# A helical minibinder at the surface of a DUF302 domain-containing protein

The starting design is a 63-residue minibinder that lays two helices against a DUF302 domain-containing protein from Chromatiaceae. All structures and effects on binding described here are computed, not measured.

Target sequence: MSVSTPPSGGVLPLARGAVSIRDRRCETAHQEGFRRMITLKRGLAGLLLAGGLLSQAAFGSGYAVYTSDSEFADVLDGLKMAIQERGMYINNVMNMGEMLERTGKDLGTDTPLYAQAESIEFCSAVLSREMSTENPVHVVNCPFIIAVYTLPEETGTTYVAHREIPADQVESSPAMAKVADMLKGISEAAVSW

Starting design: DIKLMEPMLELYTAVMAHFIRKIEELEAAGKGNDPATRKYKRRLRLVERKYNAVYAKYQAALQ

Predicted complex (target, then binder):
Amino acid sequence: MSVSTPPSGGVLPLARGAVSIRDRRCETAHQEGFRRMITLKRGLAGLLLAGGLLSQAAFGSGYAVYTSDSEFADVLDGLKMAIQERGMYINNVMNMGEMLERTGKDLGTDTPLYAQAESIEFCSAVLSREMSTENPVHVVNCPFIIAVYTLPEETGTTYVAHREIPADQVESSPAMAKVADMLKGISEAAVSW
Amino acid sequence: DIKLMEPMLELYTAVMAHFIRKIEELEAAGKGNDPATRKYKRRLRLVERKYNAVYAKYQAALQ
């Protein structure tokens, strides 16, 4: 058992925390569908600045997106802290930006998609059990995923994003309503610290 | 209990080390009084308090 000395200003020895990333299965991902989805979303932002916003912002977008002026590493740290302080485990961290950049040459493109992009996979034993008790199909919602990314042509903004829980599920499933609240709370904590 | 605390302590240690490096870089660049440096110092103190609180509970659980 490694006992960390109490910190009191000064150089802290880094614990052995080597992160091992296994990304072999991602190399078979469906990259074509991903690129098409990204390009379709950019057209909406310009039209909504002038109008009323009383309609729910995410009319069927399927995603919740949060922004921060903090740099990528700070937002990522805040995200990990928010997850673990809620008593949940981080199962995997996937460096999507590195994977997409590395595989881009094999696909005939070297246009950068992200400056940095990482996905955090995490679980809650309690919520997973509640979801599956309600309906076995809810297992498709495990693990939970929140991504952090920055764009190559834009500096100074870091994005946090997750899939939305559909409104009909939030209304009909107490467990899925808790998941929606948890994803929102974690994401807001990550962008506001 | 102990299983939840060890990953938290490891994360807080890594976060504090990152903030210490950022502060040292900014001070070396003559930016010790910049708002960004003050923000990192406040965040470092906050994470130190979180670390100390969890560490005290962790030590008690080992007794």

Binder helix 1 follows the target helix that runs from A73 to E85, with binder L4 against target G87 and Y89 at one end and binder K22 paired with target E71 at the other. Helix 2 lies alongside, meeting target D74, E85 and the terminal W193. Each step mutates the reference, meaning the best design so far. Most steps also move the binder on the target, so contacts can change away from the mutation.

## The later turns of helix 2

Step 1 makes K50L, replacing a lysine that rests against target M81 and E85 and forms a salt bridge with the latter. The change seems to hurt predicted binding and is dropped. Leucine only grazes those residues, and binder M8 and Y12 also lose hold of target E85. The charge pair probably helps to seat both helices around this glutamate.

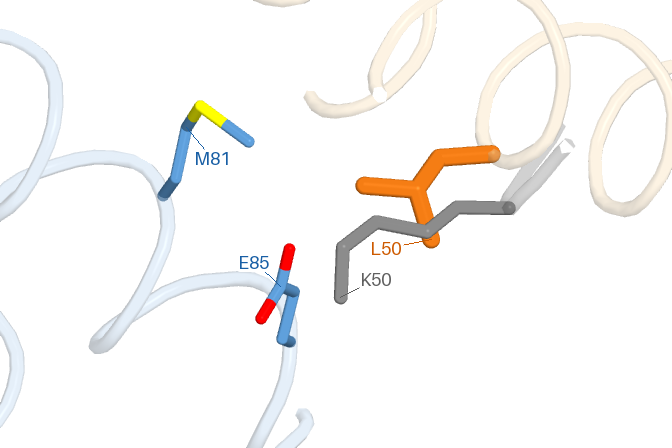
K50L beside target M81 and E85, with the old side chain gray, the new one orange and target residues blue. The close-ups each come from a single predicted structure, whose polar contacts are dashed; some don't hold up in repeat predictions, and the text doesn't count them.

Step 2, Y51F, removes the hydroxyl from a tyrosine that only brushes target S4 and P7. In silico, it should leave affinity about the same, and the reference stands. The phenylalanine makes no lasting contact with the target, suggesting a position at the margin of the interface.

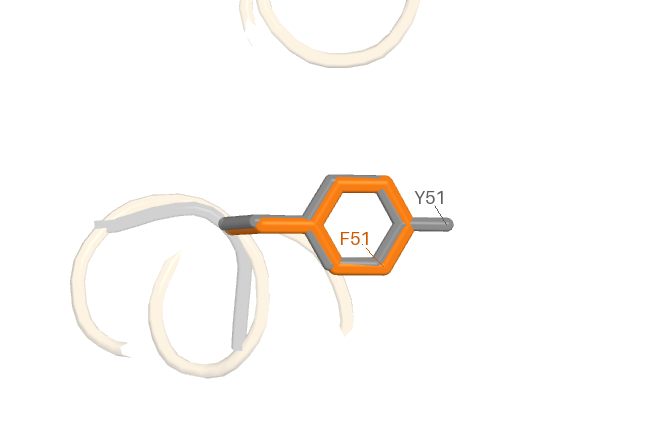
Y51F, with the old binder laid onto the new pose and no target residue near enough to draw.

## Helix 1 along the target helix

Step 3 introduces H18R where the histidine scarcely reaches target A73, D74 and D77. With this mutation, predicted binding gets far better, and the variant becomes the reference. Arginine forms salt bridges with both aspartates, lies against target A73 and D74, and hydrogen-bonds to the A73 backbone. Its long reach and broad, positively charged tip appear well matched to acidic groups on neighbouring helical turns.

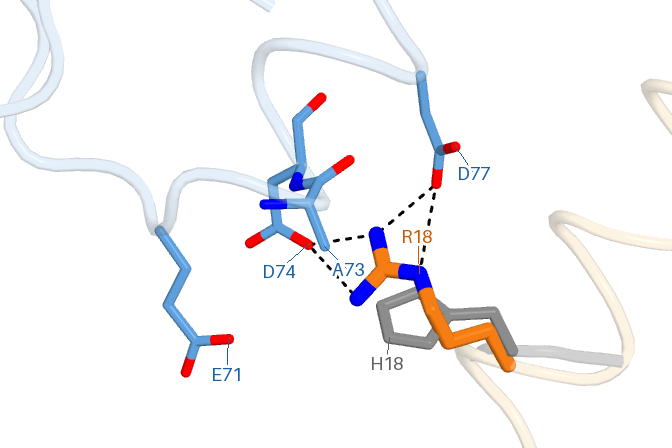
H18R with target E71, A73, D74 and D77.

Step 4, F19K, replaces a ring that leans on target W193. Its computed effect is to keep affinity roughly unchanged, so binder F19 stays. Lysine still meets the tryptophan and pairs with target D74 and D77, while binder M8 gains a backbone hydrogen bond to target Q84. However, binder R18 loses its bridge to target D74 and its contacts with A73, so gains and losses may cancel.

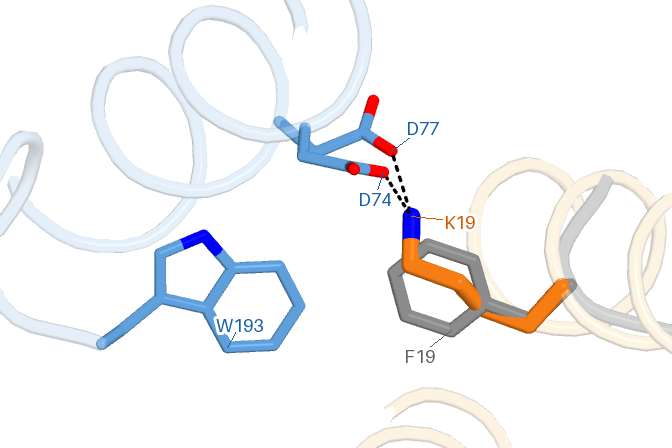
F19K with target D74, D77 and W193, the old binder laid onto the new pose.

Step 5 makes L11I at a leucine nestled against target K80 and M81. On this prediction, the mutation would make binding weaker, and leucine is retained. Isoleucine touches the same residues, although binder R43 no longer lies against target D74. Branching nearer the backbone may fit less well, but the contacts do not clearly explain the loss.

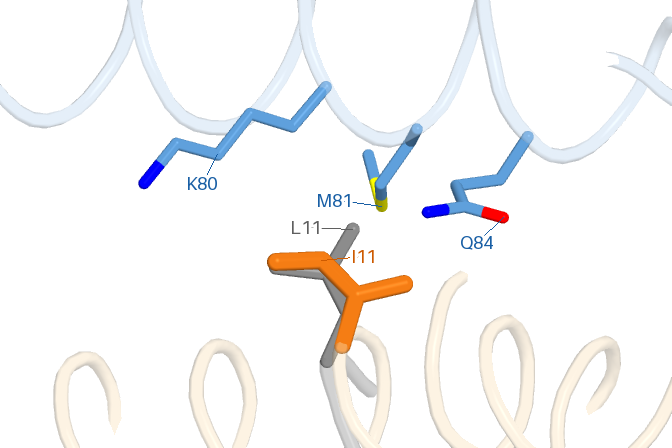
L11I with target K80, M81 and Q84.

Step 6 concerns M8K, at a methionine lying across target Q84 and E85. Predicted binding holds, and the reference is unchanged. Lysine keeps the contact with Q84 but forms no salt bridge with E85, while binder P7 gains a backbone hydrogen bond to target Q84. A nearby acid evidently does not guarantee that an added positive charge finds a partner.

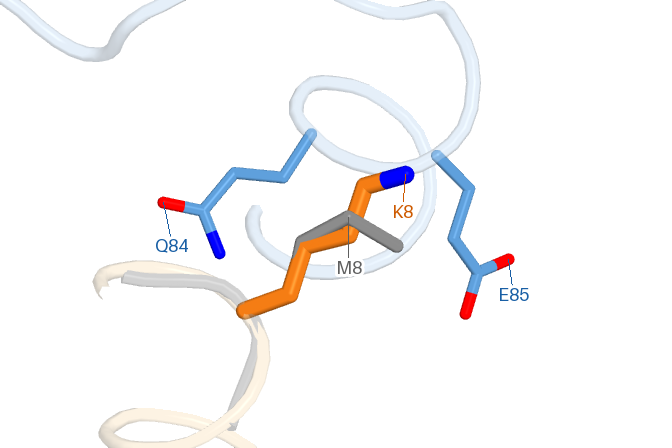
M8K with target Q84 and E85.

## Around target D74 and D77

Step 7, R18E, reverses the charge of the arginine that engages target A73, D74 and D77. The change seems to hurt predicted binding severely and is discarded. The variant cannot be placed on the target with confidence, so its contacts are unknown. Repulsion between the glutamate and the two aspartates, added to the loss of the salt bridges, is a likely cause.

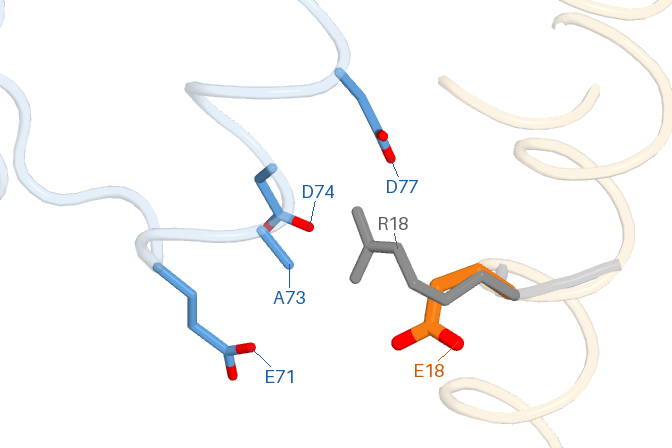
R18E laid onto the earlier design's pose, with target E71, A73, D74 and D77.

Step 8 combines Y40F+R43E. Binder Y40 touches and hydrogen-bonds to target D74, while binder R43 forms a salt bridge with D74, rests on target W193, and hydrogen-bonds to target S70 and the W193 backbone. In silico, the pair should lower affinity greatly, and neither mutation is kept. Phenylalanine has no stable contact, and glutamate retains only the packing against W193. Losing polar bonds while adding negative charge to an acidic patch plausibly explains the result, though the share of each mutation is unresolved.

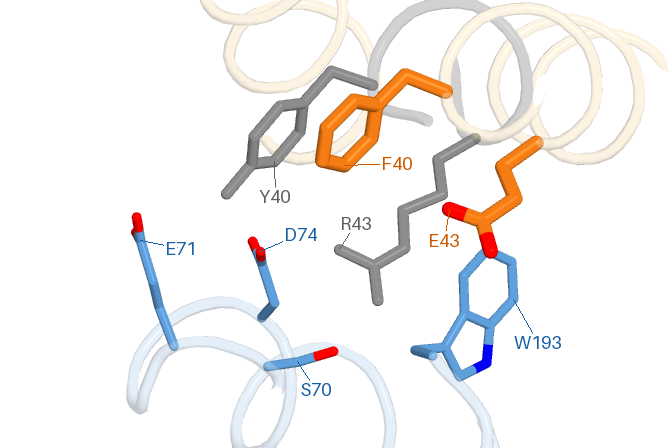
Y40F+R43E with target S70, E71, D74 and W193.

Step 9 makes V15T, at a valine pressed against target D77. Here, predicted binding gets better, and the mutation joins H18R in the reference. Threonine hydrogen-bonds to the aspartate and touches both it and target M81, while farther away binder D1 gains a hydrogen bond to target Y89. Threonine probably suits this boundary between charged and nonpolar surface because it keeps the shape of valine while offering a hydroxyl to the carboxylate.

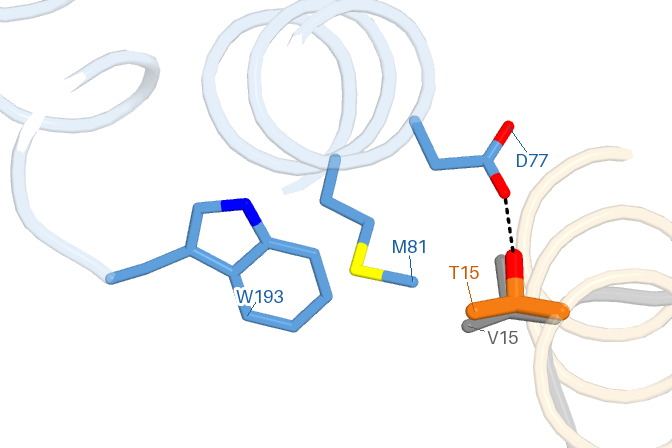
V15T with target D77, M81 and W193.

## The Y89 loop and the acidic patch

Step 10 applies L4M+T15V. Binder L4 sits against target G87 and Y89, and binder T15 touches target M81 and hydrogen-bonds to target D77. The computed effect of the pair is to lower affinity, so the reference stays. Methionine meets target Q84, M88 and Y89, valine keeps only its packing against D77, and the bond from binder D1 to target Y89 disappears. Undoing the previous gain could account for the decline, which leaves the effect of L4M alone unknown.

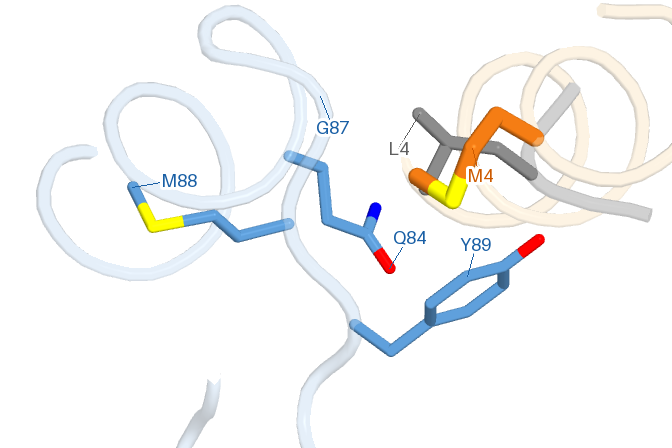
L4M with target Q84, G87, M88 and Y89.

Step 11 introduces P7N+R43K. The proline only skims target Q84, whereas the arginine engages target S70, D74 and W193. On this prediction, the pair would make binding stronger, and both mutations enter the reference. Asparagine makes only glancing contact with target Q84 and Y89. Lysine gives up the bond to S70 but preserves the D74 salt bridge and both the packing and backbone bond with W193. Elsewhere, binder K3 settles against target Y89, binder L4 gains a backbone hydrogen bond to it, and binder K50 reaches target W193. Removing proline may let the start of helix 1 sit better against the loop, but neither mutation can be credited separately.

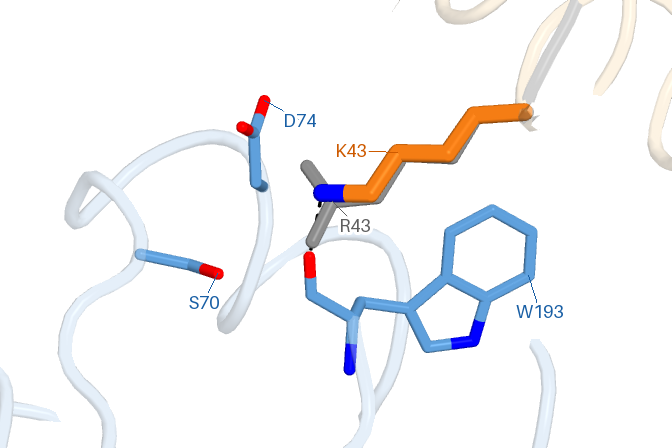
R43K with target S70, D74 and W193, the old binder laid onto the new pose.

Step 12 concerns K3G, which removes the side chain now resting on target Y89. Modelled binding holds about level, and lysine remains in the reference. Glycine hardly reaches the tyrosine, implying that the lysine's contact contributes little.

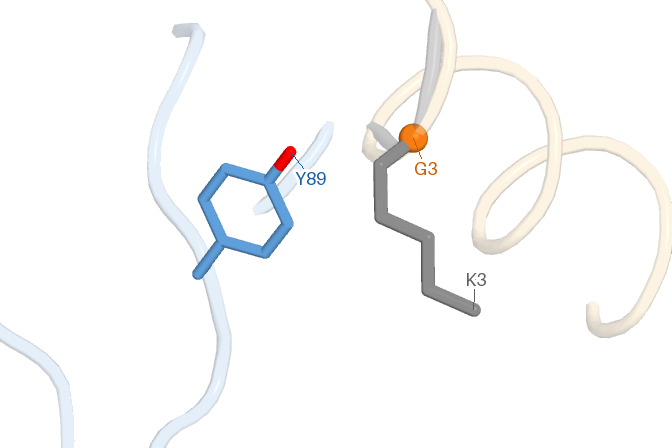
K3G with target Y89, the old binder laid onto the new pose.

Step 13 repeats F19K on the current reference, where the ring still lies against target W193. The change seems to hurt predicted binding and is set aside. Lysine pairs with target D74 but, unlike in step 4, engages neither D77 nor W193. Binder R18 again loses its bonds to target A73 and D74, and binder L4 loses its backbone bond to target Y89. In both backgrounds the lysine appears to compete with its arginine neighbour, this time with less compensation.

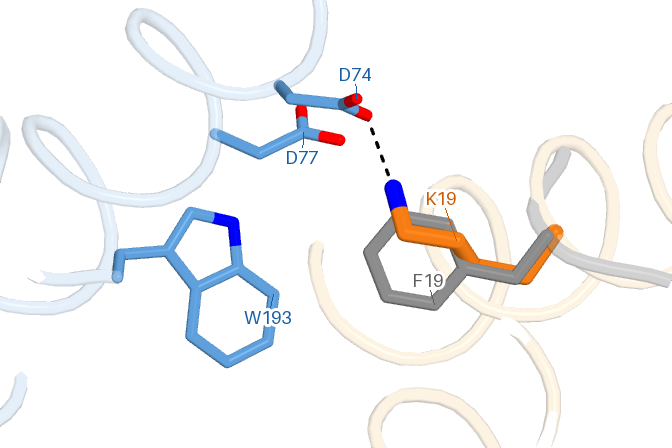
F19K with target D74, D77 and W193.

Step 14, R18H, restores the original histidine in place of the arginine spanning target A73, D74 and D77. In silico, this should lower affinity sharply, and arginine is kept. Histidine manages only a hydrogen bond to D74. Binder K43 also loses its bridge to that aspartate, binder K50 leaves target W193, and the backbone bond from binder L4 to target Y89 breaks. Together with steps 3 and 7, this suggests that the arginine anchors the wider interface.

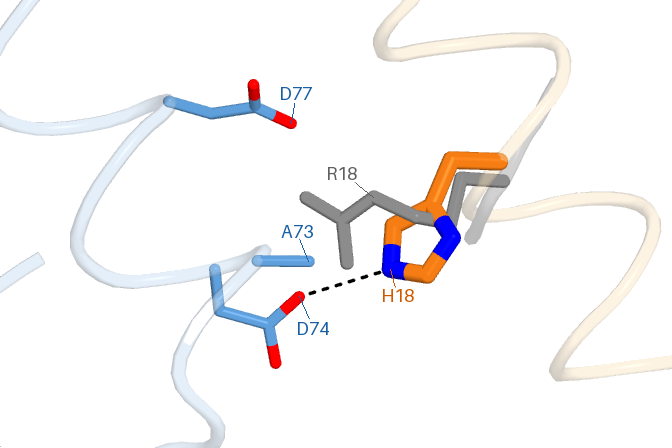
R18H with target A73, D74 and D77.

Step 15 makes K3S, shortening the lysine that contacts target Y89. For this mutation, predicted binding stays about where it was, as does the reference. Serine still touches the tyrosine. Since glycine is also tolerated, neither length nor charge seems important at this position.

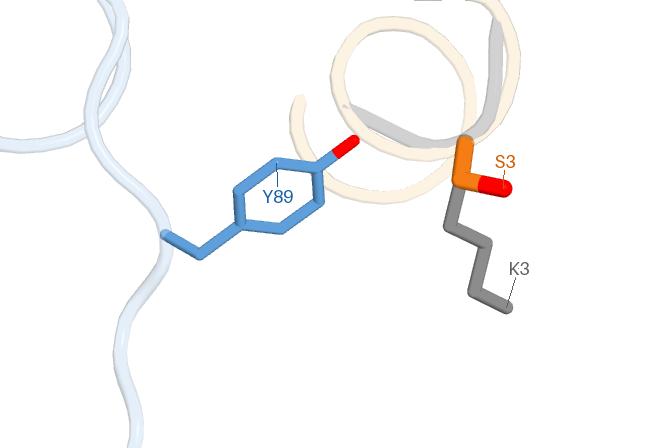
K3S with target Y89, the old binder laid onto the new pose.

## Around target M81

Step 16, Y12W, enlarges a tyrosine that covers target M81 and hydrogen-bonds to target E85. Its expected effect is to lower affinity, so tyrosine stays. Tryptophan touches both residues and hydrogen-bonds to target Q84 instead. Although binder K50 gains contact with target M81, binder L11 and T15 lose theirs, and binder M8 parts from target E85. The larger ring probably disturbs the close fit of its neighbours.

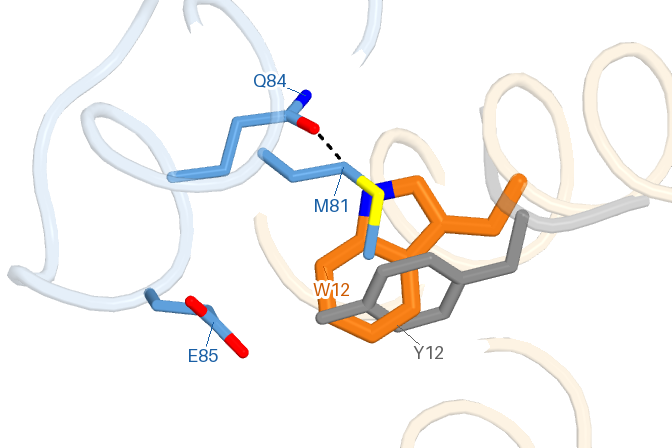
Y12W with target M81, Q84 and E85, the old binder laid onto the new pose.

Step 17 applies L11V+Y12A, shrinking the leucine that meets target K80 and M81 and the tyrosine that meets target M81 and E85. On this prediction, the pair would make binding far weaker, and it is not kept. Valine retains only M81, alanine scarcely reaches it and cannot bond to E85, and binder L4 loses its backbone bond to target Y89. Poorer coverage of the methionine is a plausible cause, although the two mutations are not separated.

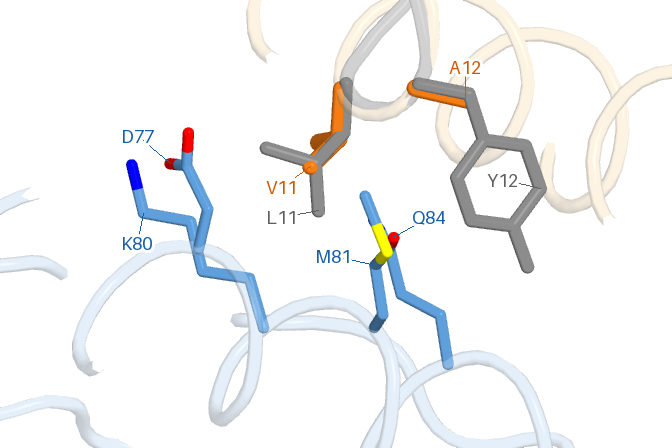
L11V+Y12A with target D77, K80, M81 and Q84, the old binder laid onto the new pose.

## The whole interface

The best design is the reference from step 11, P7N+V15T+H18R+R43K. It is predicted to bind far better than the starting design, and its interface is modelled with confidence.

Final design: DIKLMENMLELYTATMARFIRKIEELEAAGKGNDPATRKYKRKLRLVERKYNAVYAKYQAALQ

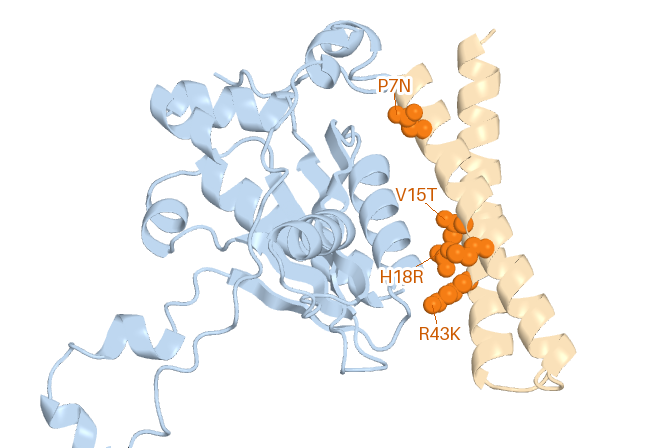
The final complex, with the target pale blue, the binder pale orange and side chains that differ from the start as orange spheres.

The predictions favor well-placed positive charges and hydrogen-bond donors against the target's acidic patch. The clearest preference is for arginine at binder position 18, spanning target D74 and D77, supported by threonine at position 15. Binder Y40 and K43 also bond to D74, although their individual contributions are untested, as is that of asparagine in place of proline at position 7.

Around target M81 and E85, the favored binder residues are leucine at position 11 for nonpolar packing, tyrosine at 12 for packing and a hydrogen bond, and lysine at 50 for a salt bridge. Phenylalanine at binder position 19 suits target W193, while positions 3, 8 and 51 tolerate the substitutions tried. The predictions argue against acidic residues facing the target's aspartates, histidine at position 18, a competing lysine at 19, leucine at 50, and reshaping the side chains that fit around target M81.